# Mutating a minibinder against the flagellar protein FliJ

The surface covered by this binder lies along two helices of the flagellar protein FliJ from Palleronia. One runs from near the amino terminus and the other lies toward the far end of the chain, and together they present a strip of nonpolar side chains bordered by charged ones. The binder is a helical miniprotein of 93 residues.

Target sequence: MNHKQLEDLADIAGVISDRELSKVRVIMAEMARLRSEIAEIQDQRAARQADAALDLARVSGAEMAWMAATEERLRVLQSQHARLRAGHEQVLDVARKAFGRADVARRLAEGAGKRR

Starting binder sequence: MFDKEEKKSLLNIARVGSEMDDIDPDEIIELIFDLANFIVNAKKKSKSKKEKKKLAKKFEKKIKKKFKKSPNAESYKILTELVIKAIKKILFK

The two are predicted to dock like this:
């Protein structure tokens, strides 16, 4: 296989590698959004829990329902984040392998050009 | 460089394969390299039409063997069909 054919293959391997890197970036962005939403809800819960502790006469059925719904929402979001984190590790491993193969192909193409 | 039809076929297989979430992209890159090496070997000036057919059958058998070993039979069937179609376009048209 000559230098120009190796360049063609390196370009094609790069397309595959770039697609995998794009998946990593999408997952990272979604994880960041979930972390922000979780943190915001935790702050709201802490503020309302502190207020309830200062004035127990104000705790109502609506307040109890809100607390229960909030705990459930946090459970759901934390589960979604854990699934994305597991998926992120898998996609990152795949992207590293694809990038490594594309990089090897690029180096072989460069070496073939120099040896000419 | 690979000619226009060869590049088109290799790129199509790469794009279709990379859209398959159930196949390791490393396997797609390996498939692309294997097919490219096969094309270079089969297109050598010293290869007769009969020799090209033998090489193509052997390569197709190799790819189908990979298909049988994988749990993602539908995805590998699609890729195998693309590879066979590419071989026909490149060598036997």
């Amino acid at each position: 296989m000559n230098h120009k054919q190796l360049e063609d293959l390196a370009d094609i391997a790069g397309v595959i590698s770039d697609r995998e890197l794009s998946k990593v970036r999408v997952i990272m962005a979604e994880m960041a959004r979930l972390r922000s939403e979780i943190a915001e809800i935790q702050d709201q819960r802490a503020a309302r829990q502190a207020d309830a502790a200062l004035d127990l006469a104000r705790v109502s059925g609506a307040e109890m329902a809100w607390m229960a719904a909030t705990e459930e929402r946090l459970r759901v979001l934390q589960s979604q984040h854990a699934r994305l984190r597991a998926g992120h590790e898998q996609v990152l491993d795949v992207a590293r392998k694809a990038f490594g193969r594309a990089d090897v192909a690029r180096r072989l193409a460069e070496g073939a050009g120099k040896r000419r | 460089m690979f000619d226009k039809e060869e590049k088109k076929s290799l790129l199509n297989i790469a794009r279709v394969g990379s859209e398959m979430d159930d196949i390791d992209p490393d396997e797609i890159i390996e498939l692309i390299f294997d097919l490219a090496n096969f094309i270079v070997n089969a297109k050598k000036k010293s290869k007769s039409k009969k020799e090209k057919k033998k090489l193509a059958k052997k390569f197709e058998k190799k790819i189908k063997k990979k298909f049988k070993k994988s749990p993602n039979a539908e995805s590998y069937k699609i890729l195998t069909e693309l590879v066979i179609k590419a071989i026909k376009k490149i060598l036997f048209k």

The target's nonpolar strip includes Leu9, Ile12, Ala13, Ile16 and Ala98, with Asp8, Arg19, Lys23 and Arg101 around it. The binder covers it with an amino-terminal loop and its first two helices. Each mutant is made from the running best, initially the starting design, and compared with it. Every structure and binding outcome here is a computational prediction, not a measurement.

## 1. I29M+T80L

Against the running best, I29M+T80L roughly ties on predicted affinity. In binder helix 2, Ile29 rests against target Ala13, Ile16, Ala98 and Arg101. Methionine, also nonpolar, keeps all but Ala98, while binder Phe33 loses target Ala105. Position 80, in helix 4, has no lasting target contact with either side chain. Neither mutation is kept.

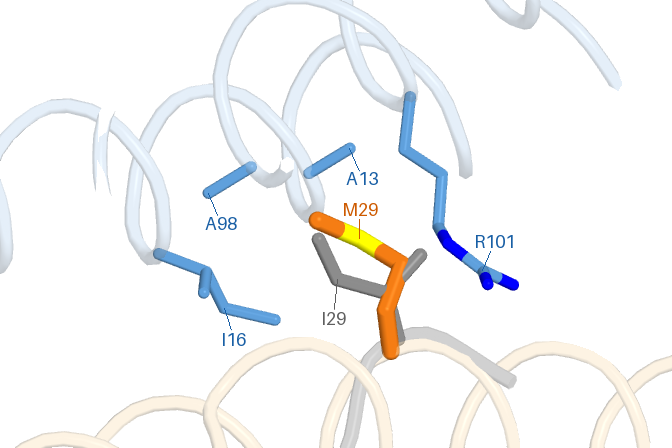
I29M, with the old side chain in gray, the new one in orange, and target Ala13, Ile16, Ala98 and Arg101 in blue. Only one of the repeated predictions is pictured each time, with dashes for its possible hydrogen bonds; some don't hold up in repeat predictions, and the text doesn't count them.

## 2. F2M+L11E

Bearing F2M+L11E, the binder is predicted to bind far less strongly. Its loop residue Phe2 lies against target Gln5, Asp8 and Leu9, with a backbone hydrogen bond to Asp8, and Leu11 in helix 1 grazes target Ile12 and Val15. The mutant cannot be placed reliably on the target. Losing the ring or putting a charge beside nonpolar residues could be responsible, and both mutations are discarded.

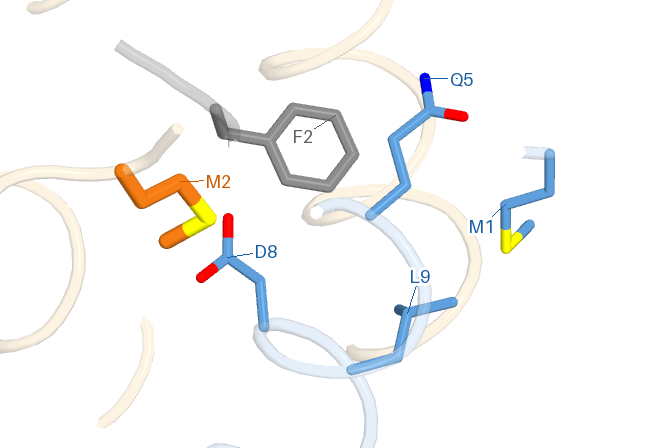
F2M beside target Met1, Gln5, Asp8 and Leu9.

## 3. F2Q+L11N

If F2Q+L11N goes ahead, the running best is expected to remain much the better binder. The same binder positions now carry neutral polar side chains, and again no dependable complex emerges. Added charge is therefore not needed for the decline, and lost nonpolar contact near target Leu9 and Ile12 could explain both results. The starting design stays.

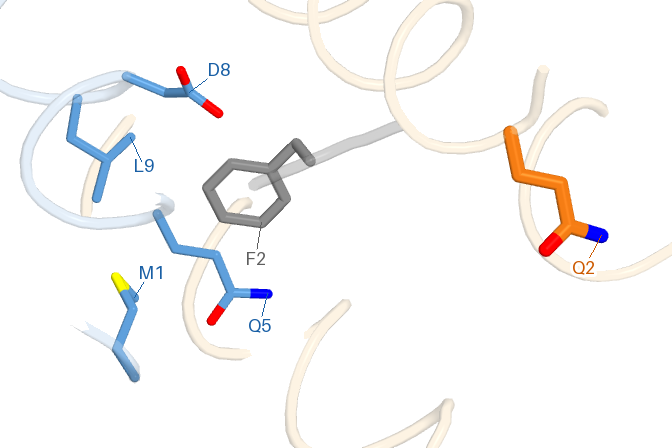
F2Q laid onto the earlier design's pose, with target Met1, Gln5, Asp8 and Leu9.

## 4. F2H+E19R+A36D

For F2H+E19R+A36D, we would expect binding to be far weaker than the running best's. The mutant's placement is uncertain, so only the old contacts offer clues. Histidine is more polar than binder Phe2, arginine replaces a glutamate near the positive target Arg19, and aspartate puts a charge where binder Ala36 meets target Leu9. Any of these could hurt, and none is kept.

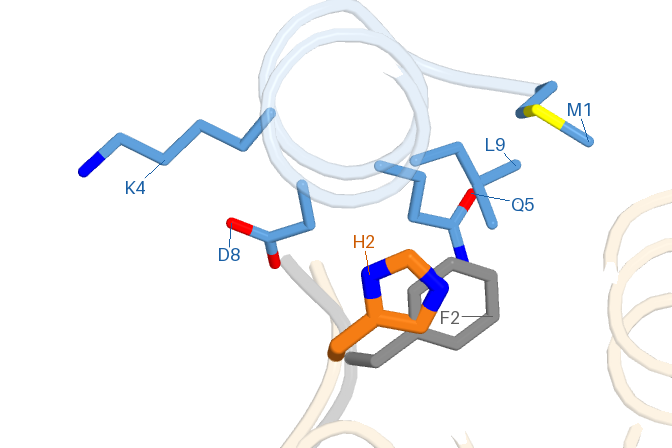
F2H beside target Met1, Lys4, Gln5, Asp8 and Leu9.

## 5. A36G

Against the running best, A36G wins on predicted affinity. Ala36, in binder helix 2, sits against target Leu9, whereas glycine only brushes target Met1 and Leu9. Meanwhile binder Ile32, a turn away, gains contact with target Ile12. Glycine usually costs a helix some stability, but removing the methyl group may let this one settle more snugly on the nonpolar strip. A36G becomes the running best.

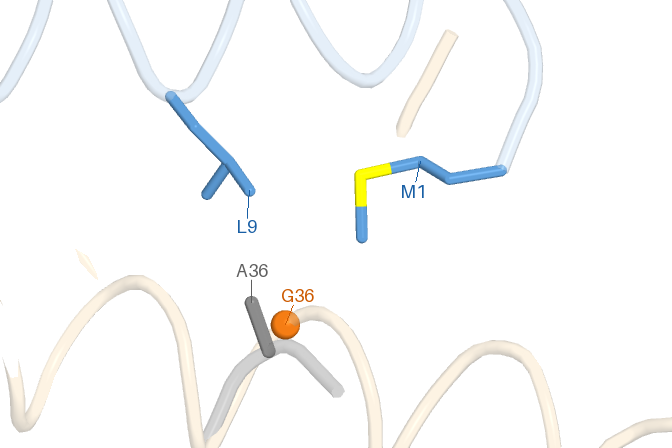
A36G beside target Met1 and Leu9.

## 6. M1I+D26E+I32V

With M1I+D26E+I32V, the binder is predicted to hold the target far less strongly. In the running best, binder Met1 touches target Lys4, binder Asp26 forms a salt bridge with target Arg101, and binder Ile32 meets target Ile12. Each mutation is conservative, yet together they leave no trustworthy arrangement. The contacts do not reveal which is responsible, and all are dropped.

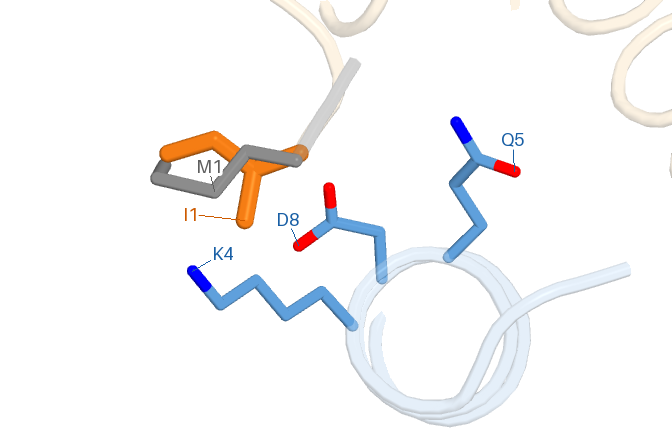
M1I beside target Lys4, Gln5 and Asp8.

## 7. L10K+S18D+V40L

If L10K+S18D+V40L is introduced, the running best is predicted to stay far ahead. Binder Leu10 covers target Ile12, binder Ser18 skims target Ile16, Arg19 and Lys23, and binder Val40 touches target Met1. The mutant has no well-defined binding mode. A charged lysine on the nonpolar strip is a plausible cause, though the other mutations may contribute. The set is rejected.

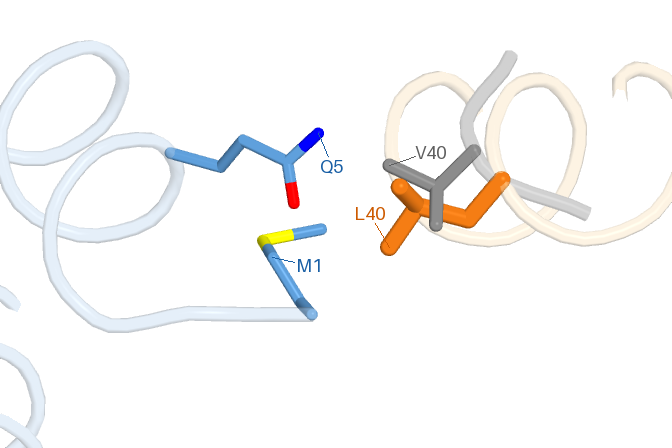
V40L laid onto the earlier design's pose, with target Met1 and Gln5.

## 8. D26P

For D26P, we would expect binding about on par with the running best's. Proline gives up the salt bridge to target Arg101, but gains a backbone hydrogen bond with that residue and contact with target Lys97. Binder Asp21 also loses its salt bridge to target Lys23. Position 26 lies near the start of helix 2, where proline is readily accommodated, and the gains seem to offset the losses. Asp26 stays.

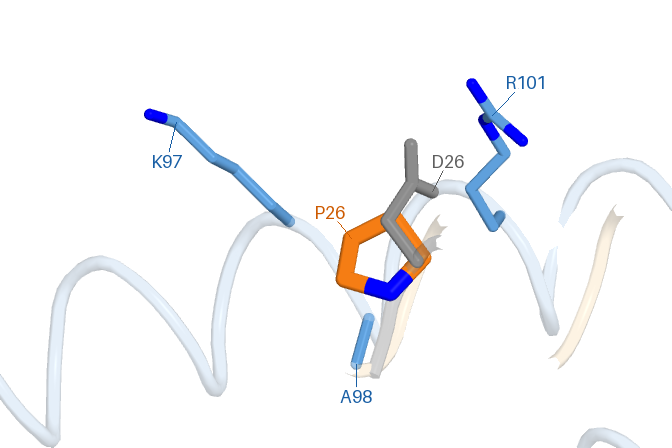
D26P beside target Lys97, Ala98 and Arg101.

## 9. K7E+L10F

Against the running best, K7E+L10F loses heavily on predicted affinity. In helix 1, binder Lys7 forms a salt bridge with target Asp8, and binder Leu10 meets target Ile12. No reliable complex is obtained for the mutant. Glutamate would turn an attraction into a repulsion, while phenylalanine preserves nonpolar character, so K7E is the likelier cause on chemical grounds. The running best is unchanged.

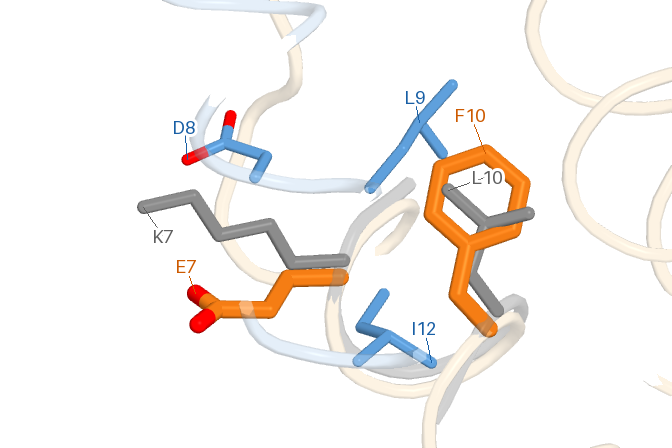
K7E+L10F laid onto the earlier design's pose, with target Asp8, Leu9 and Ile12.

## 10. F2L+E19K

Bearing F2L+E19K, the binder is expected to bind much less strongly. Its position on the target becomes uncertain. Leucine is nonpolar but may not reproduce the fit of the Phe2 ring against target Gln5, Asp8 and Leu9, and lysine brings a like charge near target Arg19. These effects cannot be separated, and neither mutation is retained.

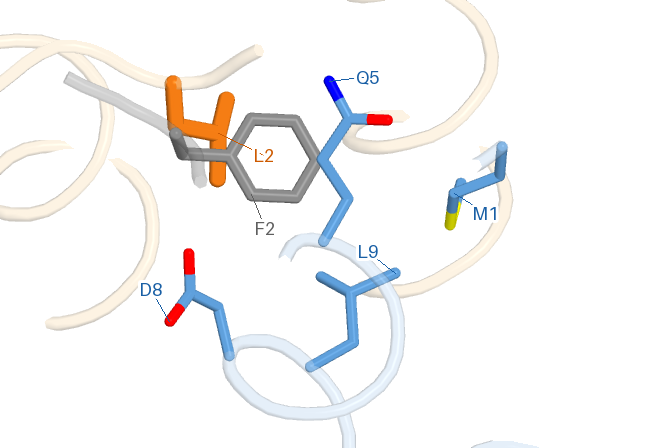
F2L laid onto the earlier design's pose, with target Met1, Gln5, Asp8 and Leu9.

## 11. I29M+E30D

If I29M+E30D goes ahead, the running best is predicted to be outperformed. Binder Met29 keeps the isoleucine's contacts with target Ala13, Ile16, Ala98 and Arg101. Its neighbour Glu30 made only glancing contact with Arg101, but the shorter Asp30 forms a salt bridge. Binder Asp26 adds a backbone hydrogen bond to the same arginine, and binder Leu11 closes onto target Val15.

Since I29M brought no gain in mutant 1, a better-placed carboxylate is the more appealing explanation, although that mutant had a different background and partner mutation. Both mutations are carried forward.

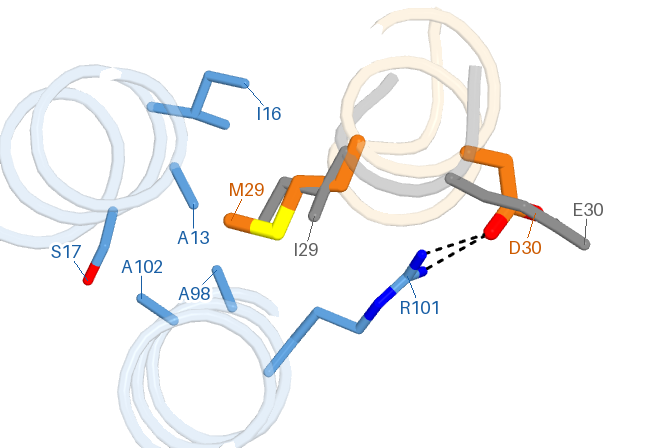
I29M+E30D beside target Ala13, Ile16, Ser17, Ala98, Arg101 and Ala102.

## 12. M20N+L82I

For M20N+L82I, we would expect much weaker binding than the running best's. Neither position, one in a loop and one in helix 4, holds a persistent target contact before or after. Yet the amino terminus rearranges: binder Phe2 loses target Gln5 and its hydrogen bond to Asp8, binder Met1 moves from target Lys4 to Gln5 and Leu9, and binder Lys7 gains target Asp11. Altered packing within the binder may be responsible, but the contacts do not establish this. The pair is discarded.

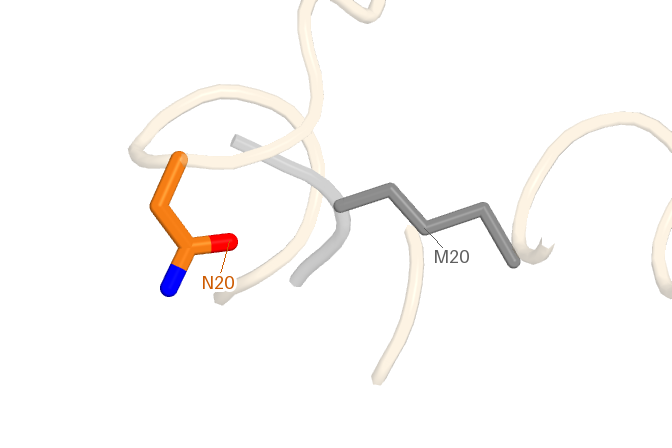
M20N, with the old binder laid onto the new pose and no target residue close enough to draw.

## 13. D30M

Against the running best, D30M loses on modelled affinity. Methionine still touches target Arg101 but cannot form a salt bridge. Binder Asp26 exchanges its backbone hydrogen bond to Arg101 for a packing contact, and binder Met29 gains target Ser17. This single mutation isolates position 30 and suggests that pairing with the arginine's charge is worth more there than nonpolar contact. Asp30 stays.

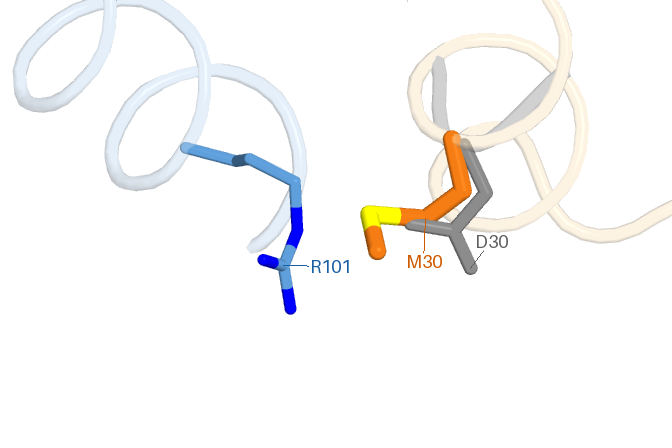
D30M beside target Arg101.

## 14. F2M+K7R+S18E

Carrying F2M+K7R+S18E, the binder is predicted to bind far more weakly. No convincing complex emerges. Arginine preserves the positive charge facing target Asp8, though with a different shape, and glutamate adds bulk and charge where binder Ser18 now meets target Arg19. Loss of Phe2 again accompanies a large decline, without being proven its cause. None of the mutations is kept.

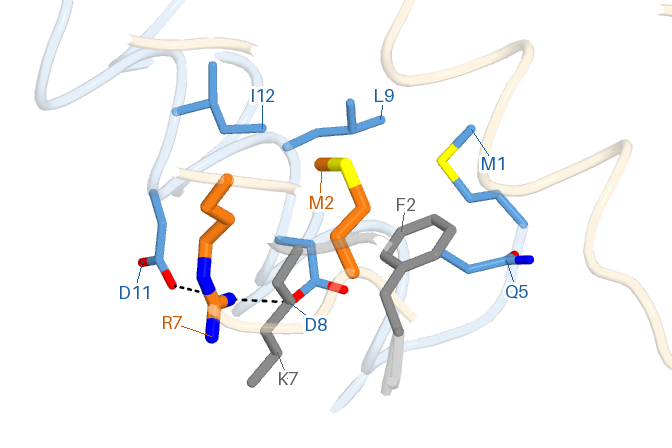
F2M+K7R beside target Met1, Gln5, Asp8, Leu9, Asp11 and Ile12.

## 15. M1S+L10F+S18T

If M1S+L10F+S18T is made, the running best is expected to be overtaken. Binder Ser1 keeps the contact with target Lys4. Phe10 spans target Leu9 and Ile12, where leucine reached only Ile12. Thr18 keeps the serine's contact with target Arg19 and adds a hydrogen bond to it, along with contact with target Ile16 and a backbone hydrogen bond to Lys23. With both a methyl and a hydroxyl group, threonine seems suited to this border between nonpolar and charged surface.

Elsewhere, binder Phe2, Leu11 and Pro25 gain target Met1, Ile12 and Ala98, respectively, while binder Asp26 loses its salt bridge and hydrogen bond to target Arg101. All three mutations are carried forward, and none can be credited alone. The tolerance of Phe10 here strengthens the case against K7E in mutant 9.

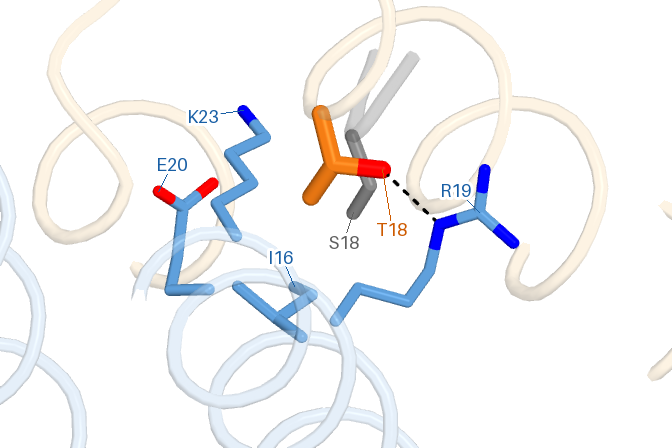
S18T beside target Ile16, Arg19, Glu20 and Lys23.

## 16. I32V+K64E+F92L

For I32V+K64E+F92L, we would expect binding comparable to the running best's. The smaller Val32 still reaches target Ile12, while binder positions 64 and 92 make no sustained target contact in either form. Valine thus appears acceptable here, which suggests that I32V alone does not explain mutant 6. The mutations are not adopted.

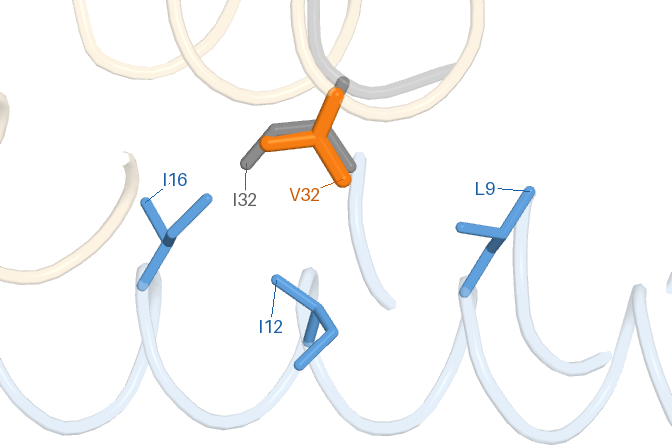
I32V beside target Leu9, Ile12 and Ile16.

## 17. E27T

Against the running best, E27T essentially ties on computed affinity. Although position 27 lies in binder helix 2, neither glutamate nor threonine engages the target consistently. Binder Met29 loses a contact with target Ala102, at no evident cost. Glu27 stays.

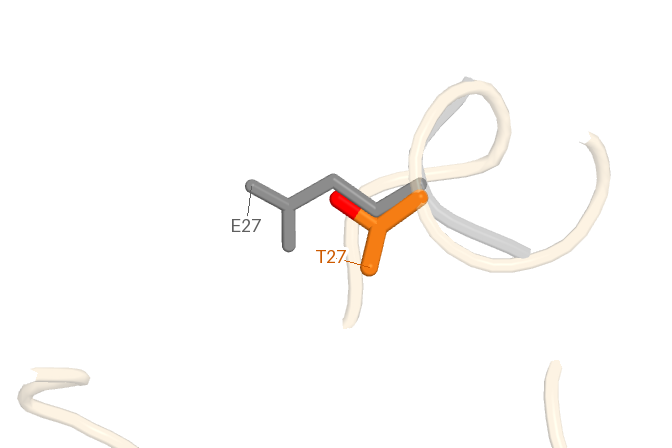
E27T, with no target residue close enough to draw.

## What the target asks of a binder

The best design overall is mutant 15, which carries M1S+L10F+S18T+I29M+E30D+A36G relative to the start. It is predicted to bind far better than the starting design, and its interface is modelled with confidence.

Final binder sequence: SFDKEEKKSFLNIARVGTEMDDIDPDEIMDLIFDLGNFIVNAKKKSKSKKEKKKLAKKFEKKIKKKFKKSPNAESYKILTELVIKAIKKILFK

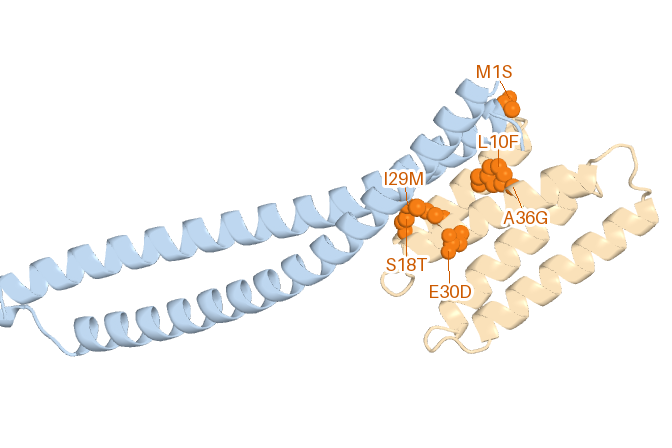
The final complex, with the target in pale blue, the binder in pale orange and the side chains that differ from the start as orange spheres.

The predictions favor continuous nonpolar cover over target Leu9, Ile12, Val15, Ile16 and the nearby alanines. Binder Phe10, Leu11 and Ala14 supply it from helix 1, and Pro25, Ile28, Met29, Ile32 and Phe33 from helix 2, with glycine preferred to alanine at position 36. They also favor keeping Phe2: every mutant that replaces it fares far worse, although each carries other mutations too.

Around this strip, the predictions favor complementary polar groups: binder Lys7 opposite target Asp8, binder Thr18 and Glu19 opposite target Arg19, and binder Asp30 opposite target Arg101. The binder tolerates proline at 26, threonine at 27 and valine at 32. Judging mostly from combined mutations, the changes to avoid are charged or polar side chains at binder positions 10 and 11, like charges facing target Asp8 or Arg19, and the joint replacement of binder Met20 and Leu82, which appears to unsettle the interface from outside it.